Target, a bacterial superoxide dismutase (possibly a single domain): MKIIAIEKEFKDVDWSNKSDILEQEARHVHGLYISEYLREIYFTEDNNAVLIMECKSLEHAKEILDELPLVKAKLIKFKIMQLNPYSGYKRIIKKDNIQEK

Starting antibody Fv: VH: EVQLVESGGGLVQPKGSLKLSCAASGFDDEYLSANWVRQAPGKGLEWVARIFPKVNGYVTYYADSVKDRFTISRDDSQSMLYLQMNNLKTEDTAMYYCVRLIFKYWGQGTSVTVSS VL: DIQMTQSPASLSASVGETVTITCRASGNIDDELAWFQQKQGKSPQLLVYNADILVDGVPSRFSGSGSGTQYSLKINSLQPEDFGSYYCQHSYEETYTFGGGTKLEIK

A model of the two together, with the target as the first chain:
Amino acid sequence: MKIIAIEKEFKDVDWSNKSDILEQEARHVHGLYISEYLREIYFTEDNNAVLIMECKSLEHAKEILDELPLVKAKLIKFKIMQLNPYSGYKRIIKKDNIQEK
Amino acid sequence: EVQLVESGGGLVQPKGSLKLSCAASGFDDEYLSANWVRQAPGKGLEWVARIFPKVNGYVTYYADSVKDRFTISRDDSQSMLYLQMNNLKTEDTAMYYCVRLIFKYWGQGTSVTVSS
Amino acid sequence: DIQMTQSPASLSASVGETVTITCRASGNIDDELAWFQQKQGKSPQLLVYNADILVDGVPSRFSGSGSGTQYSLKINSLQPEDFGSYYCQHSYEETYTFGGGTKLEIK
Repeated sequence: MKIIAIEKEFKDVDWSNKSDILEQEARHVHGLYISEYLREIYFTEDNNAVLIMECKSLEHAKEILDELPLVKAKLIKFKIMQLNPYSGYKRIIKKDNIQEK
Repeated sequence: EVQLVESGGGLVQPKGSLKLSCAASGFDDEYLSANWVRQAPGKGLEWVARIFPKVNGYVTYYADSVKDRFTISRDDSQSMLYLQMNNLKTEDTAMYYCVRLIFKYWGQGTSVTVSS
Repeated sequence: DIQMTQSPASLSASVGETVTITCRASGNIDDELAWFQQKQGKSPQLLVYNADILVDGVPSRFSGSGSGTQYSLKINSLQPEDFGSYYCQHSYEETYTFGGGTKLEIK
């Protein structure tokens, strides 16, 4: 199951003096990438993380994310959604098959 | 399919010890916490202990009622979860459940009776 | 440290009625709340997590709501299989706390 996770920060978080937990976060994220639960990770212009994940279910993704150091420390949380394949190509595959002249 | 099977329950005298086991099948994620929850006869649910995954250093947490008497541990290579219970008291009498994946999966429980 | 106060402790209702069970946390738990159903002699079953997300296979007559410190489980059009005990649980900290439970009985 393909899942998108979008970071939401808690309000009024003081990010000063967080270098140790940020290093722990990066090590954890690297582990998730090597294990193939995490496929892609990016930051928005507002420095919010966006993760593309492959998990068995939304519940599986939720617990994986809940164990992240920043989530455990209540510094961030994630909104998660299942992603479905892009269906729009069906329109041009059918159209091309019908419209061959 | 995920299955959790507890074992090791039984009758034990006060101040005795007992070790519970939970075998997981269909469960393959080293990035998940594991928990024990208990329920005394006719009572509500009480969380007992949590062990974090390897990536979090296997850190453990306990309910105040069992702290320093119970030890949770896990063996990820064998998909096993354990609860070592020492210095047992009559109030520890309960059904003990192995619980995984945001409390979605529960075993059927193993019964522990602490009685003179 | 966050305590969960669940109410009512018991509730009698008829098939077809709508009931609401409430849970109050002693501090903000930021929607990290779950609801469980336990039938007599069975293991608990997760119904709702993150306050309002239904687990796959749970009937749509169940719904969770709330935010902050106040949360509710609503059961529309009660069915015979819905009678049993219900528990809330927070997962906001490294430890977990269950509410005291609500026994839902047939009137």

The site centers on a helical stretch of the target from L58 to E67, rich in glutamate, with a neighboring patch around L32 and Y37 and a flank of lysines, K72, K74 and K77. The heavy chain (HC) covers most of it, while the light chain (LC) reaches E59, K62, K74 and K77.

Antibody residues are marked HC or LC and numbered sequentially along each chain, and unmarked residues belong to the target. Every structure and binding effect here is a computer prediction, not a measurement.

## Trial 1: LC Y49F

What does LC Y49F, in the framework beside CDR-L2, do to the starting design?

Result: The design is more likely to bind, by the model, and becomes the running best. Tyrosine lies against E59 and K62, and phenylalanine keeps both while adding L58. Dropping the hydroxyl probably suits a surface formed by leucine and the hydrocarbon stems of charged side chains.

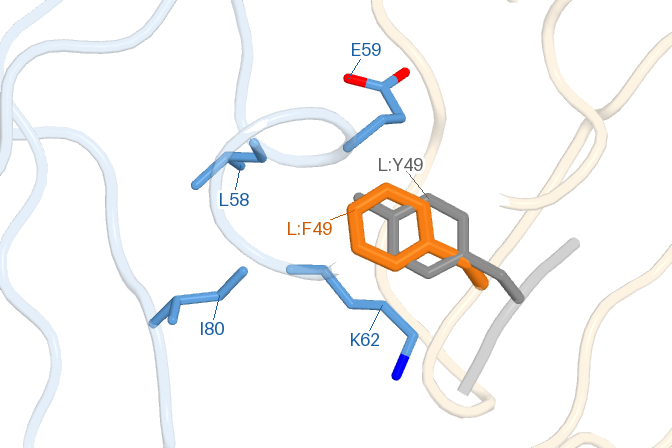
LC Y49F beside L58, E59, K62 and I80, with the old side chain gray, the new one orange and target residues blue. In every panel, a dashed line is a polar contact in that particular model; the discussion ignores those that don't recur across predictions.

## Trial 2: HC G26H

How does HC G26H, in CDR-H1, fare?

Result: The prediction is about the same, so glycine stays. Both residues only graze K56, and the added ring finds no new partner.

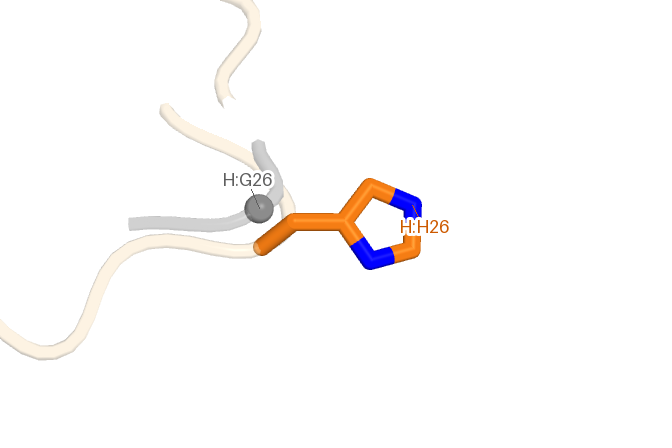
HC G26H, with no target residue close enough to draw.

## Trial 3: HC L32I

What about HC L32I, further along CDR-H1?

Result: The model sees little difference, and leucine is kept. Leucine touches H60 and E63, whereas its isomer reaches only E63. That loss has no evident cost.

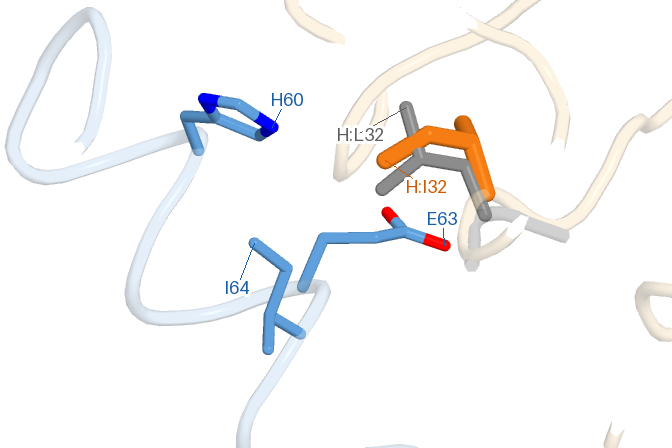
HC L32I with H60, E63 and I64.

## Trial 4: HC L101I

Does the same exchange matter in CDR-H3, as HC L101I?

Result: Binding becomes more likely, by the model, and the swap joins the running best. Both residues rest against E59 and H60 and make a backbone hydrogen bond to E63, so the contacts do not explain the gain. Isoleucine branches closer to the backbone, which may steady the loop.

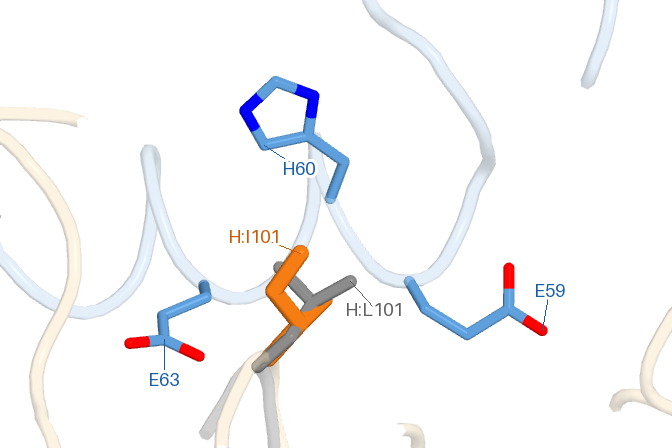
HC L101I with E59, H60 and E63.

## Trial 5: HC Y31W and LC Y92W

What happens when HC Y31W in CDR-H1 comes together with LC Y92W in CDR-L3?

Result: The model rates the pair more likely to bind, and both are carried forward. HC W31 covers the same H28, G31, L32, S35 and Y37 as tyrosine, keeping a hydrogen bond to S35 but losing one to the G31 backbone. LC W92 retains its contact and backbone hydrogen bond with K74 and also reaches F10.

Nearby, HC D28 gains a hydrogen bond to Y37, and the HC S33 backbone gains one to E67. Broader rings plausibly suit these partly hydrophobic patches, but neither swap can be credited alone.

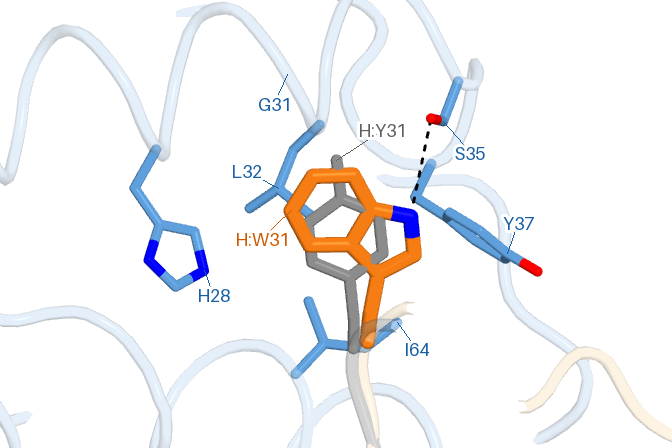
HC Y31W with H28, G31, L32, S35, Y37 and I64.

## Trial 6: HC L32F

How does a ring behave in CDR-H1, with HC L32F?

Result: This design is more likely to bind, by the model, and takes over as the running best. Phenylalanine keeps leucine's contacts with H60 and E63 and extends to Y37 and I64, while HC Y105 comes to rest on H60.

In exchange, HC F27 leaves K56, HC W31 leaves H28, and HC I101 loses its backbone hydrogen bond to E63. Filling the hydrophobic space by Y37 and I64, which neither leucine nor isoleucine reaches, seems to outweigh these losses.

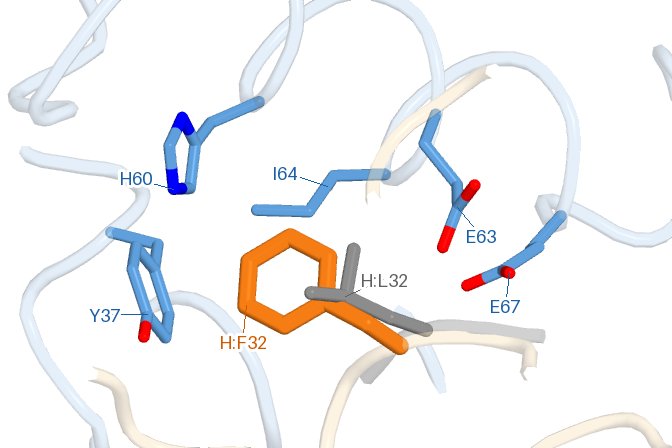
HC L32F with Y37, H60, E63, I64 and E67.

## Trial 7: HC I101M

What does HC I101M do in CDR-H3?

Result: The design is far less likely to bind, by the model, so isoleucine stays. Methionine keeps H60 and restores the backbone hydrogen bond to E63, but lets go of E59. HC F32 also loses Y37, HC Y105 loses H60, and HC S33 loses its backbone bond to E67. A long, flexible side chain here may unsettle both CDR-H3 and CDR-H1.

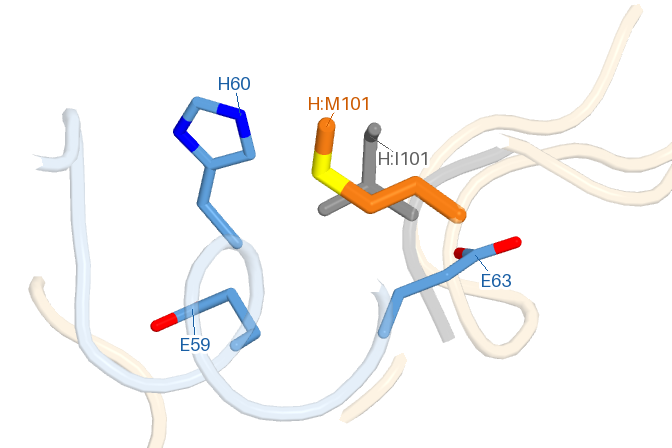
HC I101M with E59, H60 and E63.

## Trial 8: HC F32I and HC I101M

What if HC F32I accompanies HC I101M?

Result: The model finds binding far less likely, and neither swap is kept. HC I32 holds only E63, giving up Y37, H60 and I64. HC W31 regains H28, but HC Y105 leaves H60. Methionine now touches E59 as well as H60 and bonds to E63 through its backbone, so losing E59 is unlikely to be its whole problem. Since it causes a large drop alone, the share of HC F32I is unclear.

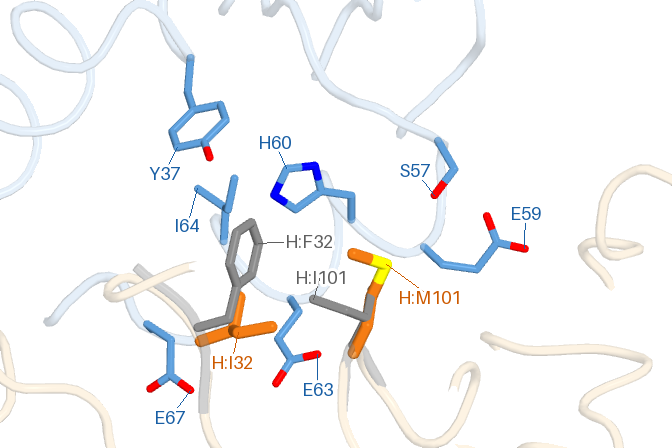
HC F32I and HC I101M with Y37, S57, E59, H60, E63, I64 and E67.

## Trial 9: LC F49L

How does leucine compare with the framework ring, in LC F49L?

Result: Binding is less likely, by the model, and phenylalanine remains. Leucine keeps E59 but loses L58 and K62, and a new contact between LC L46 and E59 does not make up for it. Taken with tyrosine, this suggests that the spot favors both the reach of a ring and a nonpolar tip.

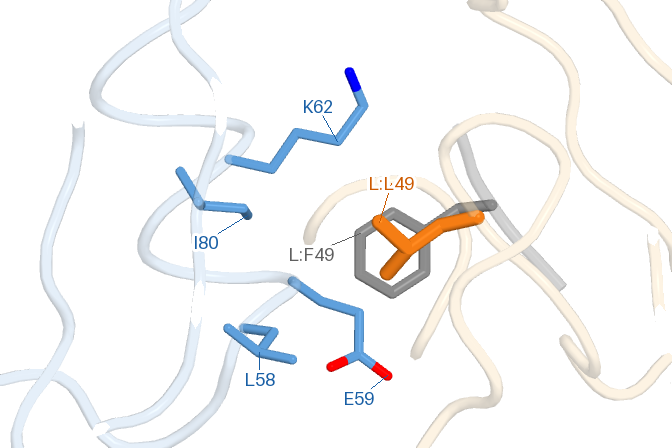
LC F49L with L58, E59, K62 and I80.

## Trial 10: HC D28N

Does removing a CDR-H1 charge with HC D28N change anything?

Result: The predicted chance of binding hardly moves, and aspartate stays. In this background, both acid and amide merely brush Y37, so the charge appears to matter little.

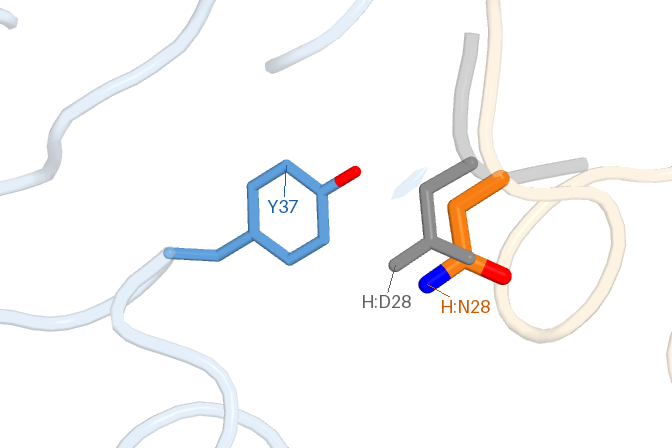
HC D28N with Y37.

## Trial 11: HC I102L

What comes of HC I102L in CDR-H3?

Result: By the model the two are about level, leaving the running best unchanged. Leucine preserves the contacts with E59 and K62 and the backbone hydrogen bond to E63, though it no longer nestles against E63. Branching seems less important here than at HC 101.

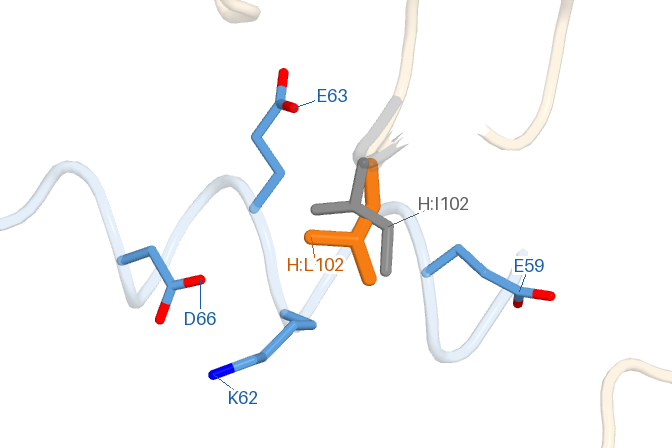
HC I102L with E59, K62, E63 and D66.

## Trial 12: HC F52M

How does a flexible chain compare with a ring in CDR-H2, as HC F52M?

Result: The design is about as likely to bind, by the model, and the swap is not adopted. Methionine lies against E67 and K72, just as phenylalanine does. E67 loses a hydrogen bond from HC S33 and its salt bridge with HC R50. Meanwhile, E63 gains hydrogen bonds from HC S33 and the HC I101 backbone, and LC E94 pairs with K72. These changes may roughly cancel.

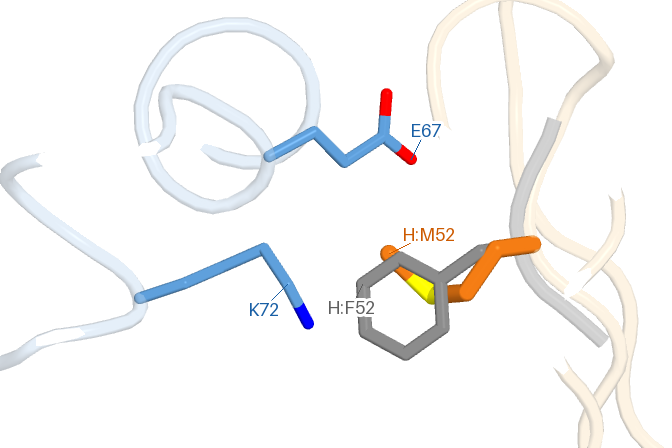
HC F52M with E67 and K72.

## Trial 13: HC K104L

What follows when HC K104L removes a positive charge from CDR-H3?

Result: The model registers no real change, so lysine is retained. Leucine still leans on E59 but cannot form lysine's salt bridge with it. That bridge may be worth little, as is common for ion pairs that compete with water.

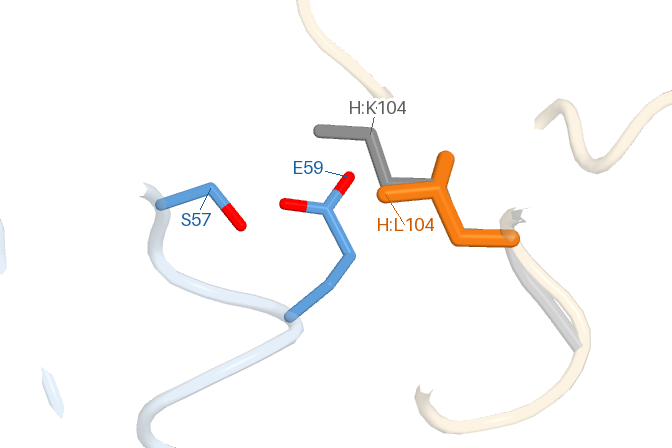
HC K104L with S57 and E59.

## Trial 14: HC I101M and HC F103G

How does CDR-H3 respond to HC I101M together with HC F103G?

Result: The pair is far less likely to bind, by the model, and is discarded. Neither phenylalanine nor glycine at HC 103 holds a lasting contact with the target. Methionine keeps E59 and H60 and adds the backbone bond to E63, yet HC F32 loses Y37, and the backbone bonds from HC G26 to K56 and HC S33 to E67 disappear. This resembles the disruption with methionine alone, so glycine's own effect is unknown.

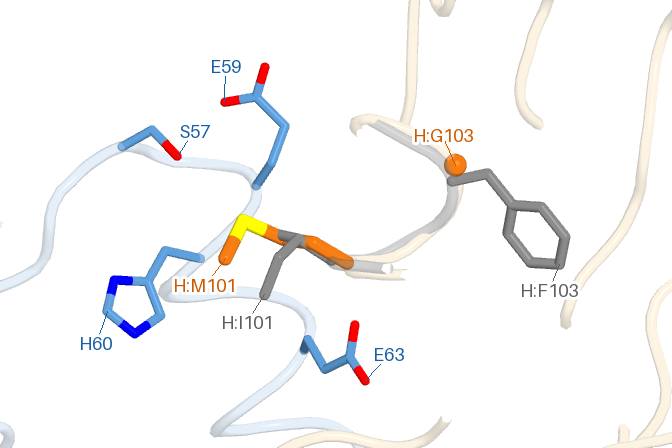
HC I101M and HC F103G with S57, E59, H60 and E63.

## Trial 15: LC D56I

What is the effect of LC D56I in CDR-L2?

Result: The model's verdict is essentially unchanged, and aspartate stays. Aspartate skims E59, while isoleucine skims M1 and Q82. The position is probably too peripheral for either charge or hydrophobicity to count.

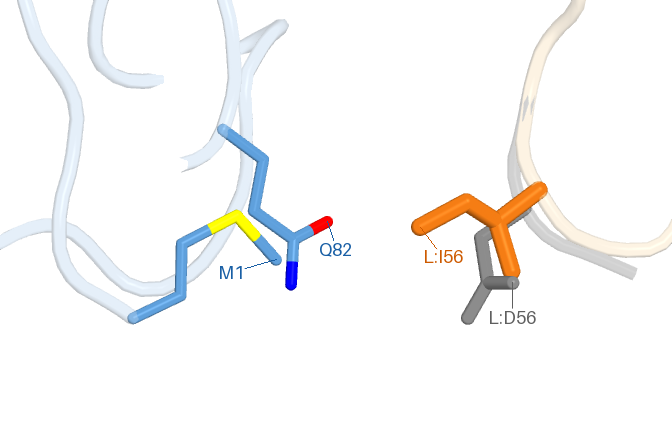
LC D56I with M1 and Q82.

## Trial 16: HC F32I and LC E93D

What happens with HC F32I alongside LC E93D in CDR-L3?

Result: The model judges this design less likely to bind, and the running best stands. HC I32 again gives up Y37, H60 and I64, and HC Y105 leaves H60, although HC I101 recovers its backbone bond to E63. LC E93 has no stable partner, and aspartate only brushes K74. Losing the ring is the likelier cause, but the swaps are not separated here.

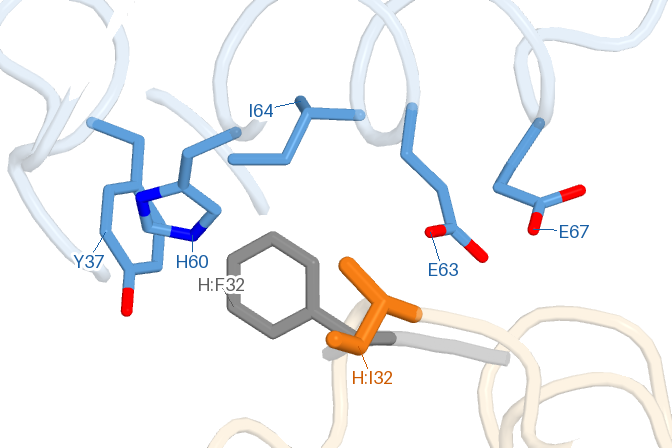
HC F32I with Y37, H60, E63, I64 and E67.

## The final design

The overall best comes from trial 6 and carries HC Y31W, HC L32F, HC L101I, LC Y49F and LC Y92W. By the model, it is far more likely to bind than the start, and its interface is predicted with confidence.

Final sequences: VH: EVQLVESGGGLVQPKGSLKLSCAASGFDDEWFSANWVRQAPGKGLEWVARIFPKVNGYVTYYADSVKDRFTISRDDSQSMLYLQMNNLKTEDTAMYYCVRIIFKYWGQGTSVTVSS VL: DIQMTQSPASLSASVGETVTITCRASGNIDDELAWFQQKQGKSPQLLVFNADILVDGVPSRFSGSGSGTQYSLKINSLQPEDFGSYYCQHSWEETYTFGGGTKLEIK

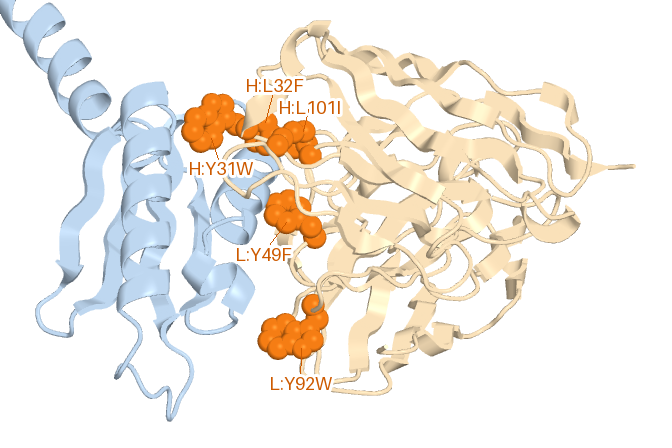
The whole final complex, with the target pale blue, the antibody pale orange and side chains that differ from the start as orange spheres.

## What this target wants

Although the site is highly charged, the predictions favor well-fitted hydrophobic side chains. They point to phenylalanine at HC 32 to span Y37, H60, E63 and I64, isoleucine at HC 101 against E59 and H60, and phenylalanine at LC 49 across L58, E59 and K62. Tryptophans at HC 31 and LC 92 are favored as a pair, covering the L32 and Y37 patch and the F10 and K74 flank.

Polar contacts surround this core: HC S33, HC R50 and HC N56 meet E67, the HC I102 backbone meets E63, LC E32 and LC N50 meet K62, and LC D30 meets K77. Their individual worth is untested. The swaps tried at HC 26, 28, 52, 102 and 104 and at LC 56 make little predicted difference.

Above all, the predictions argue against methionine at HC 101, and also against smaller aliphatic side chains in place of the rings at HC 32 and LC 49. An extra hydrogen bond is a poor guide on its own, since the backbone bond from HC 101 to E63 is present in all the far weaker predicted designs and absent from the best.